Target: MepB family protein from Flavobacterium sp.

Target sequence: MTFQELEKTSSLVFEKLDLKIRNLIIEKESQEYCAAQFELNNSKIIFRKSKITPTKIGQFVTLWKRIDEKPIQPFSSTDDFDFVIINCETPIHFGQFVFPKTILKEKEYLQSQSKKGKLGFRVYPSWNKTENKQAQQTQNWQLNYFIETPISILKAQSLYSKNL

Starting binder: MSIAEELAENGADEETVLSFLRKFLKEGKFEEIINILMEFDHLYPEFIKLLAKEGGVKEARDFLDQFEDDDDEEVKKFLESLQQ

Co-folded model of the target and the binder:
Amino acid sequence: MTFQELEKTSSLVFEKLDLKIRNLIIEKESQEYCAAQFELNNSKIIFRKSKITPTKIGQFVTLWKRIDEKPIQPFSSTDDFDFVIINCETPIHFGQFVFPKTILKEKEYLQSQSKKGKLGFRVYPSWNKTENKQAQQTQNWQLNYFIETPISILKAQSLYSKNL
Amino acid sequence: MSIAEELAENGADEETVLSFLRKFLKEGKFEEIINILMEFDHLYPEFIKLLAKEGGVKEARDFLDQFEDDDDEEVKKFLESLQQ
Repeated sequence: MTFQELEKTSSLVFEKLDLKIRNLIIEKESQEYCAAQFELNNSKIIFRKSKITPTKIGQFVTLWKRIDEKPIQPFSSTDDFDFVIINCETPIHFGQFVFPKTILKEKEYLQSQSKKGKLGFRVYPSWNKTENKQAQQTQNWQLNYFIETPISILKAQSLYSKNL
Repeated sequence: MSIAEELAENGADEETVLSFLRKFLKEGKFEEIINILMEFDHLYPEFIKLLAKEGGVKEARDFLDQFEDDDDEEVKKFLESLQQ
């Protein structure tokens, strides 16, 4: 599942950008979200694939860590990563959000001294028609970080260079 | 196959699903709770209500604050009503 997802992502995105996966770690938890961490050239990545849920628009993804045997917790603004990549797929669509750490911190998804952070959240790819005002507001900022395949090389290059 | 997937494939009713949610909450198995809630995404408000009644409003609010979903406003209003 995770290896197959990463092979697909490499073919559709990474290879087109001359990015190579190195130091791949398949996470023990959140495997149904294809949870992995790796490097793309010099950038450190937290990788997930979101899931469609039965009754709600959008796709859900977990984004937590576990240190040793301690309780799960959100990723921290001080953790050593550059991007969170979240793949999104339907039978006829494939795309991904490329979130730099900075936007996740700004939107309060990361744990800090003042914010608890998030263990999971919903994303809204470009093919979703959101109707709820809260969902529309979320989709509006998220789409700045979204690429659908076949990718726009210029947009994809811009996203992957933002937090170097 | 996860418990969440088995419940969904067998068409488990709300009472049965909430029973498993309650069990996993007592066991501290948060990944299983999330997996069930994503297979039964209409039950998220009911789960927060359950958590508030059994664990208290603070625990329910702490759980709610750790997730971003499109029905958060409904659930926040419920929790506020318990404190007012």

All structures and binding changes described here are computed predictions, not measurements.

## Round 1

Q: Does E39T + D41Q + D71E show enhanced predicted affinity over the starting binder, our first template?

A: No, diminished. Binder Asp41 hydrogen-bonds to target Thr53, Thr55 and the backbone of Thr55 and Lys56. The longer, neutral Gln41 keeps only the Thr55 side-chain bond, suggesting that this loop prefers a short carboxylate. Binder position 71 also loses its salt bridge to target Lys56.

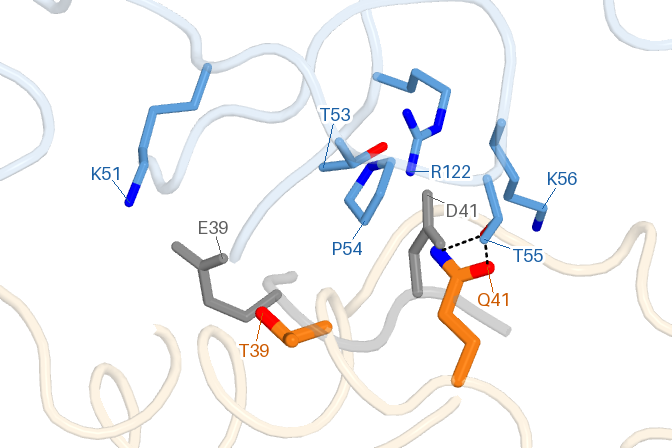
D41Q and E39T near target Thr53, Pro54, Thr55 and Lys56, with old side chains gray, new ones orange and target residues blue. These views use one predicted model apiece and draw its polar contacts as dashes; the text goes by what most predictions agree on, which may be fewer bonds.

## Round 2

Q: Would E39V + Q66Y + E68P hurt the binder's modelled grip?

A: No, it would improve it, and this becomes the template. Binder Tyr66 keeps the backbone bonds to target Leu119 and Gly120, and its ring adds packing on Pro74 and Lys116. Binder Pro68 gives up backbone bonds and a salt bridge but rests on target Lys118 and Phe121. Added packing and a stiffer loop may outweigh those losses.

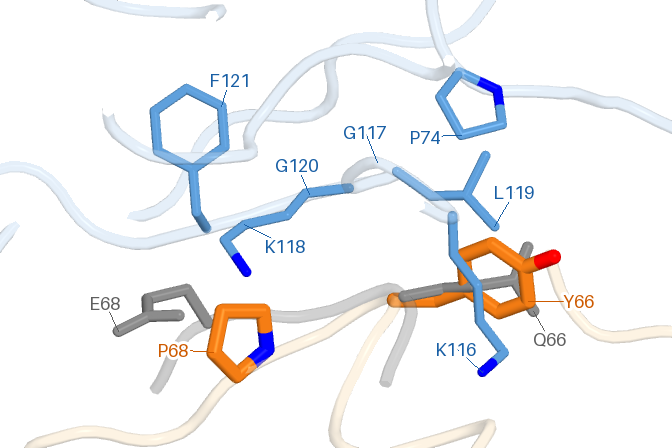
Q66Y and E68P with target Pro74, Lys116, Lys118, Leu119 and Phe121.

## Round 3

Q: How does E31P + N35Y + D41N change predicted binding?

A: It erodes binding sharply. Binder Asn41 resembles aspartate in size, yet loses the hydrogen bonds to the target's Thr53–Lys56 loop, so charge probably matters. In binder helix 3, Pro31 forfeits a salt bridge to target Arg66, while Tyr35 adds packing on target Glu32.

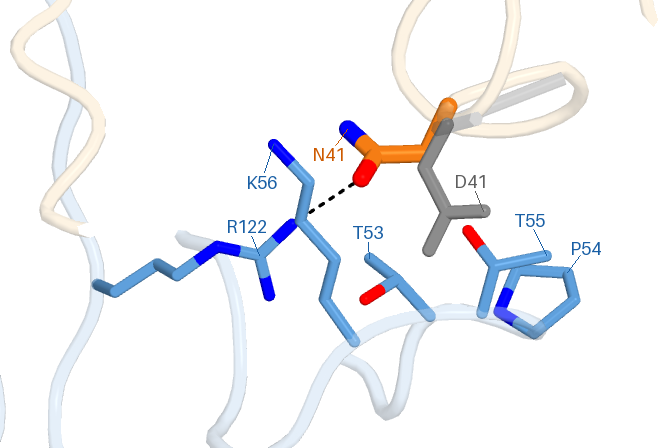
D41N beside target Thr53, Thr55 and Lys56.

## Round 4

Q: Any predicted binding penalty from E31W + Y66W + P68Y + D70Q?

A: Yes, a large one. Binder Trp66 loses target Pro74, Tyr68 loses Phe121, and Gln70 loses a hydrogen bond to Gln134. Binder Trp31 trades the Arg66 salt bridge for broader packing. Bigger side chains seem to fit poorly, though none is tested alone.

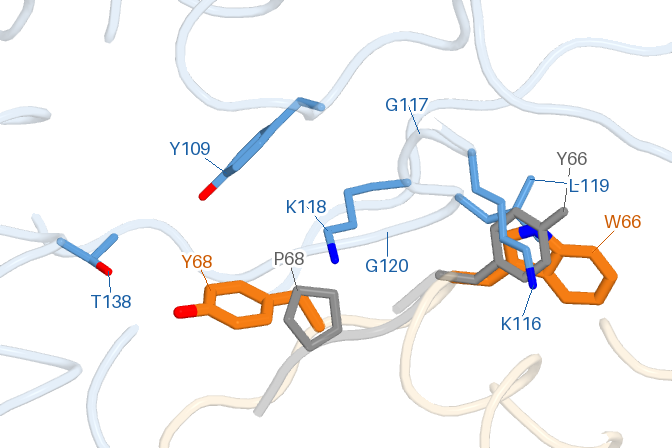
Y66W and P68Y with target Lys116, Lys118 and Leu119.

## Round 5

Q: Does M38L + Y66L + D70P + D71L enhance predicted affinity over the template?

A: No, it diminishes it. Binder Leu38 and Leu66 keep their predecessors' partners, so the likelier costs lie elsewhere. Binder Pro70 cannot hydrogen-bond to target Gln134 and Thr138 as aspartate does, and binder Asp41 slips off target Thr53 and Pro54.

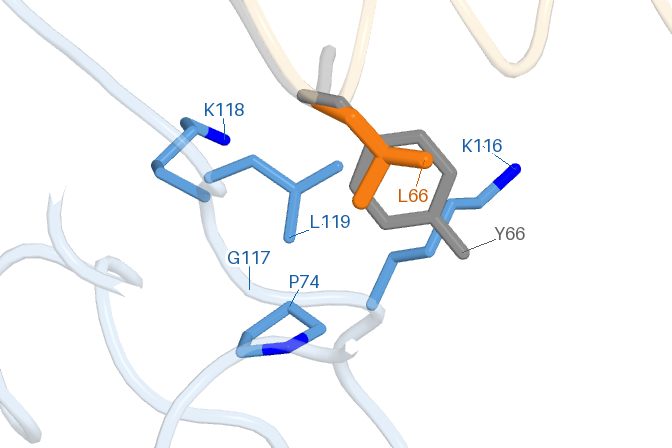
Y66L with target Pro74, Lys116 and Leu119.

## Round 6

Q: Would N35R + D65F + P68V hurt the modelled grip?

A: Yes, it would weaken it greatly. Phenylalanine cannot replace binder Asp65's salt bridge to target Lys116, but the binder's placement is too uncertain for contacts to explain the result.

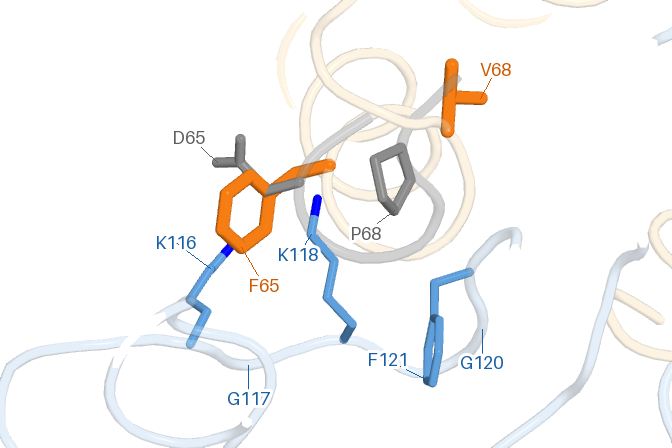
D65F and P68V near target Lys116, Lys118 and Phe121.

## Round 7

Q: What does P68F + D69L + D72E do to predicted binding?

A: It erodes it severely. Binder Phe68 still packs on target Lys118 and Phe121, but Leu69 and Glu72 both lose salt bridges to target Lys56. Since glutamate keeps the charge, the position of the acid probably counts too.

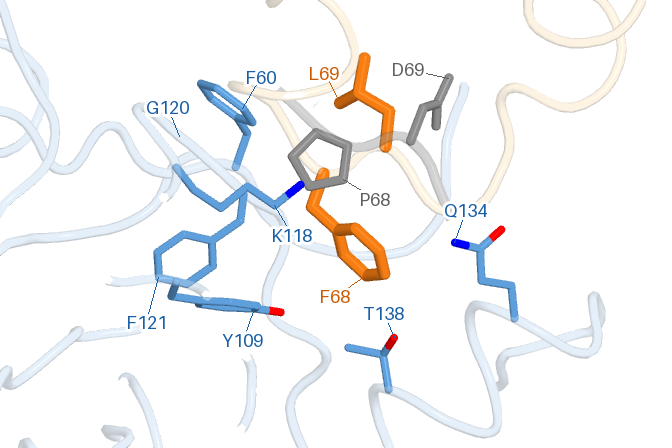
P68F and D69L with target Phe60, Lys118 and Phe121.

## Round 8

Q: Is a binding penalty expected from N35H + Y66E + P68D + D71M?

A: Yes, a heavy one. Binder His35 and Asp68 gain hydrogen bonds to target Glu32 and Tyr109, respectively. However, binder Glu66 loses the packing on target Pro74 and Lys116, and the salt bridges of binder Asp65 and Asp72 disappear. The new polar contacts apparently cannot compensate.

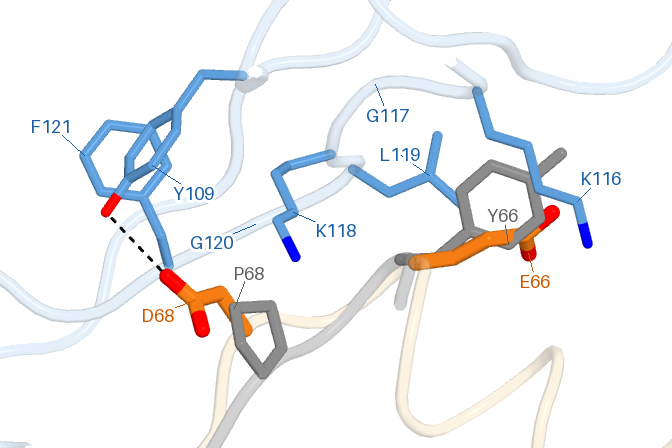
Y66E and P68D with target Tyr109, Lys116, Lys118 and Leu119.

## Round 9

Q: Does E31S + N35L + D41H + F67Y show enhanced predicted affinity?

A: No, greatly diminished. Binder His41 bonds to target Arg122 instead of the Thr53–Lys56 loop, again pointing to a need for aspartate. Binder Ser31 and Tyr67 lose target Trp64, although Leu35 reaches it, and binder Ile34 and Met38 leave target Phe60.

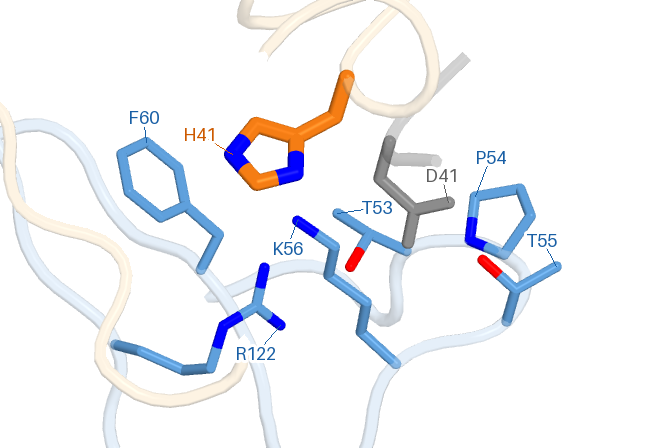
D41H with target Thr53, Thr55, Lys56 and Arg122.

## Round 10

Q: Would Y66L + P68D + D72A + Q83E hurt the modelled grip?

A: Yes, it would weaken it. This time binder Leu66 misses target Pro74 and Lys116, and Ala72 cannot form the Lys56 salt bridge. These losses may outweigh binder Asp68's new bonds to target Tyr109, Gly120 and Arg122. Binder position 83 stays off the interface.

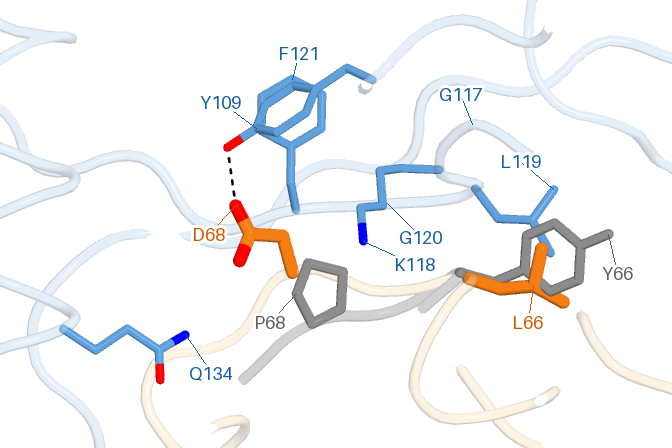
Y66L and P68D with target Tyr109, Lys118, Leu119 and Phe121.

## Round 11

Q: How does G28E + M38E + L50S change predicted binding?

A: It boosts binding, giving a new template. Binder Met38 simply packs on target Thr53 and Phe60, whereas Glu38 forms a salt bridge with Lys51 and a hydrogen bond to Tyr33. That pairing plausibly outweighs repulsion from target Glu32. Binder Glu28 also reaches target Pro71, so the credit cannot be assigned. Ser50 makes no lasting contact.

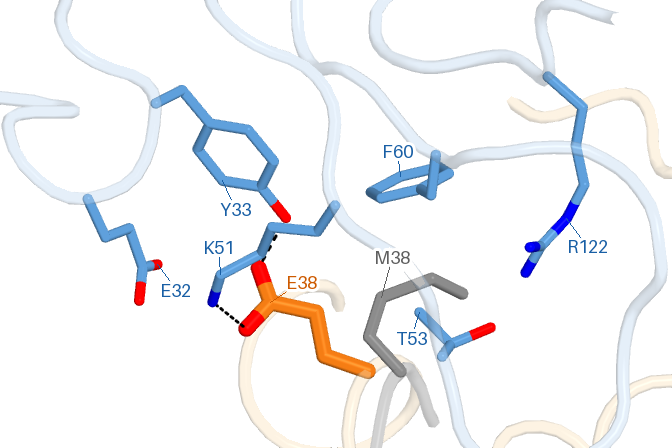
M38E with target Glu32, Tyr33, Lys51 and Phe60.

## Round 12

Q: Any predicted binding penalty from S19E + F30Y + E54D?

A: None, and no bonus either, so the template stays. Binder Tyr30 packs on target Ile72 and Leu119 just as phenylalanine does, suggesting that the ring is what matters. The other replacements lie off the interface.

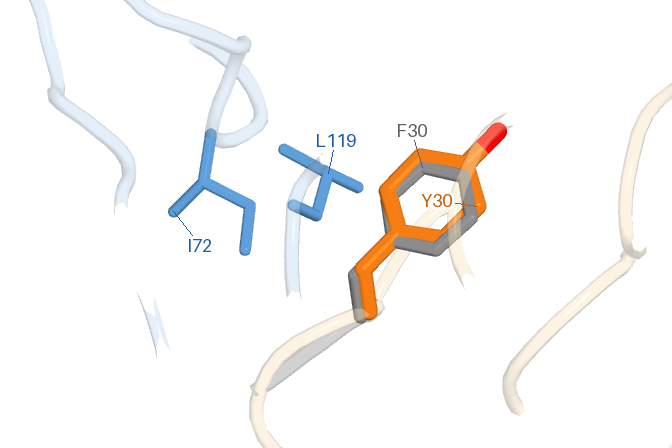
F30Y with target Ile72 and Leu119.

## Round 13

Q: Does A60G + D71L + D72T enhance predicted affinity?

A: No, it diminishes it greatly. In the current template, binder Asp71 hydrogen-bonds to target Tyr124, Asn132 and the backbone of Ile57 and Gly58, while Asp72 pairs with Lys56. Leu71 and Thr72 lose steady contact altogether, probably releasing an anchor. Gly60 may also loosen binder helix 5.

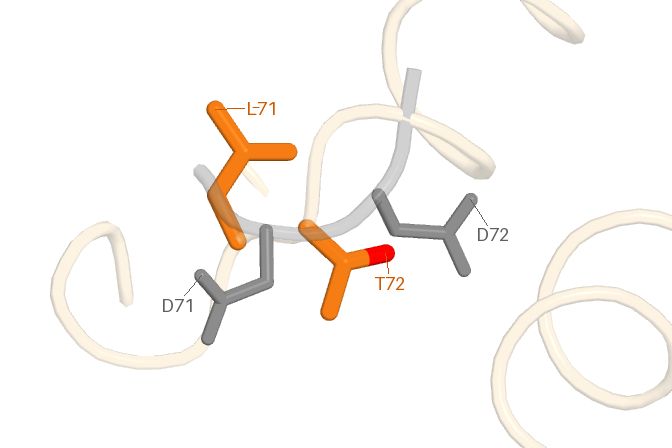
D71L and D72T, with the old binder laid onto the new pose and no target residue close enough to draw.

## Round 14

Q: Would R22K + D70A + D71L hurt the modelled grip?

A: Yes, it would weaken it. Binder Ala70 loses the hydrogen bonds to target Asn132, Gln134 and Thr138, and Leu71 only grazes Gln134. Nonpolar side chains seem ill suited to this polar patch. Binder Lys22 stays clear of the target.

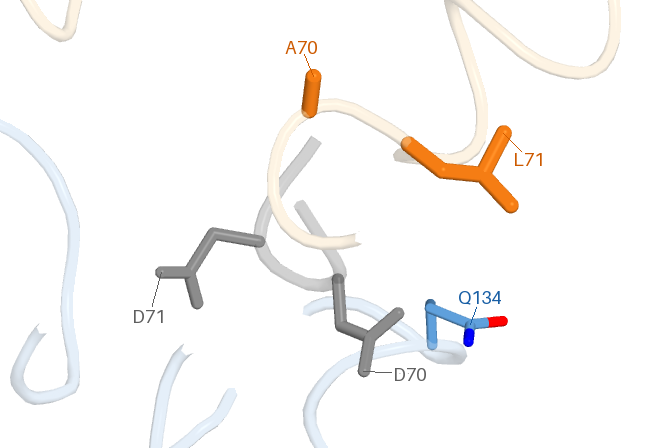
D71L and D70A near target Gln134, with the old binder laid onto the new pose.

## Round 15

Q: What does S2N + A4G + E59A + L64A do to predicted binding?

A: It boosts it, and the replacements are kept. Binder Asn2 only brushes target Glu32, and the others make no steady contact. Binder Phe30 and Glu31 gain packing on target Trp64 while other contacts lapse, so the cause is unclear and perhaps indirect.

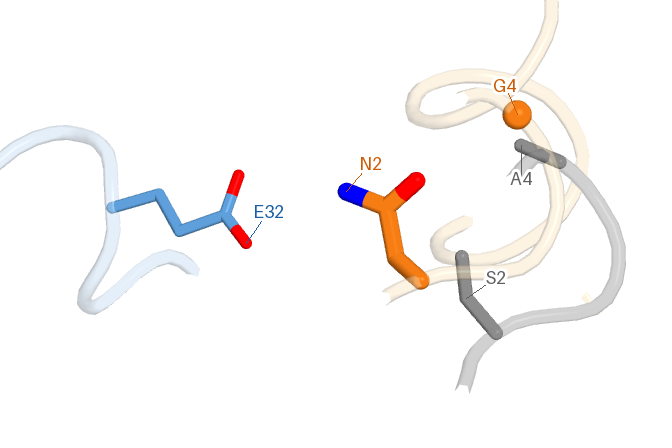
S2N and A4G near target Glu32.

## The resulting binder

The best design combines the replacements of rounds 2, 11 and 15. Its interface is confidently modelled, and its predicted binding is far better than at the start.

Final sequence: MNIGEELAENGADEETVLSFLRKFLKEEKFEEIINILEVFDHLYPEFIKSLAKEGGVKAARDFADYFPDDDDEEVKKFLESLQQ

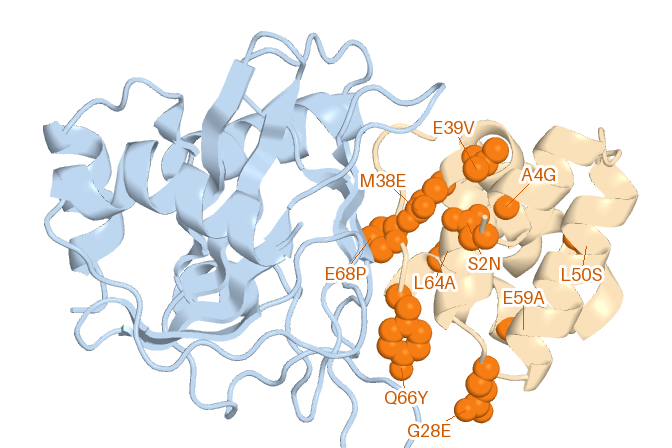
The final complex, with the target pale blue, the binder pale orange and side chains that differ from the start as orange spheres.

## What the target wants

These preferences are inferred from replacements made in groups. The predictions favor acids at several binder positions: Asp41 against the target's Thr53–Lys56 loop, Glu38 between Lys51 and Tyr33, and Asp62 and Asp65 beside Lys116. They also favor aspartates throughout binder positions 69–72, facing target Lys56, Arg122, Tyr124 and the Asn132–Thr138 stretch.

For packing, they favor a binder aromatic at 30 on target Ile72, Ile34 on Phe60 and Trp64, Tyr66 on Pro74 and Leu119, Phe67 on Trp64 and Leu119, and Pro68 on Lys118.

They argue against glutamine, asparagine or histidine at binder position 41, against exchanging Tyr66 or Pro68 even for larger rings, and against making the loop aspartates longer or nonpolar.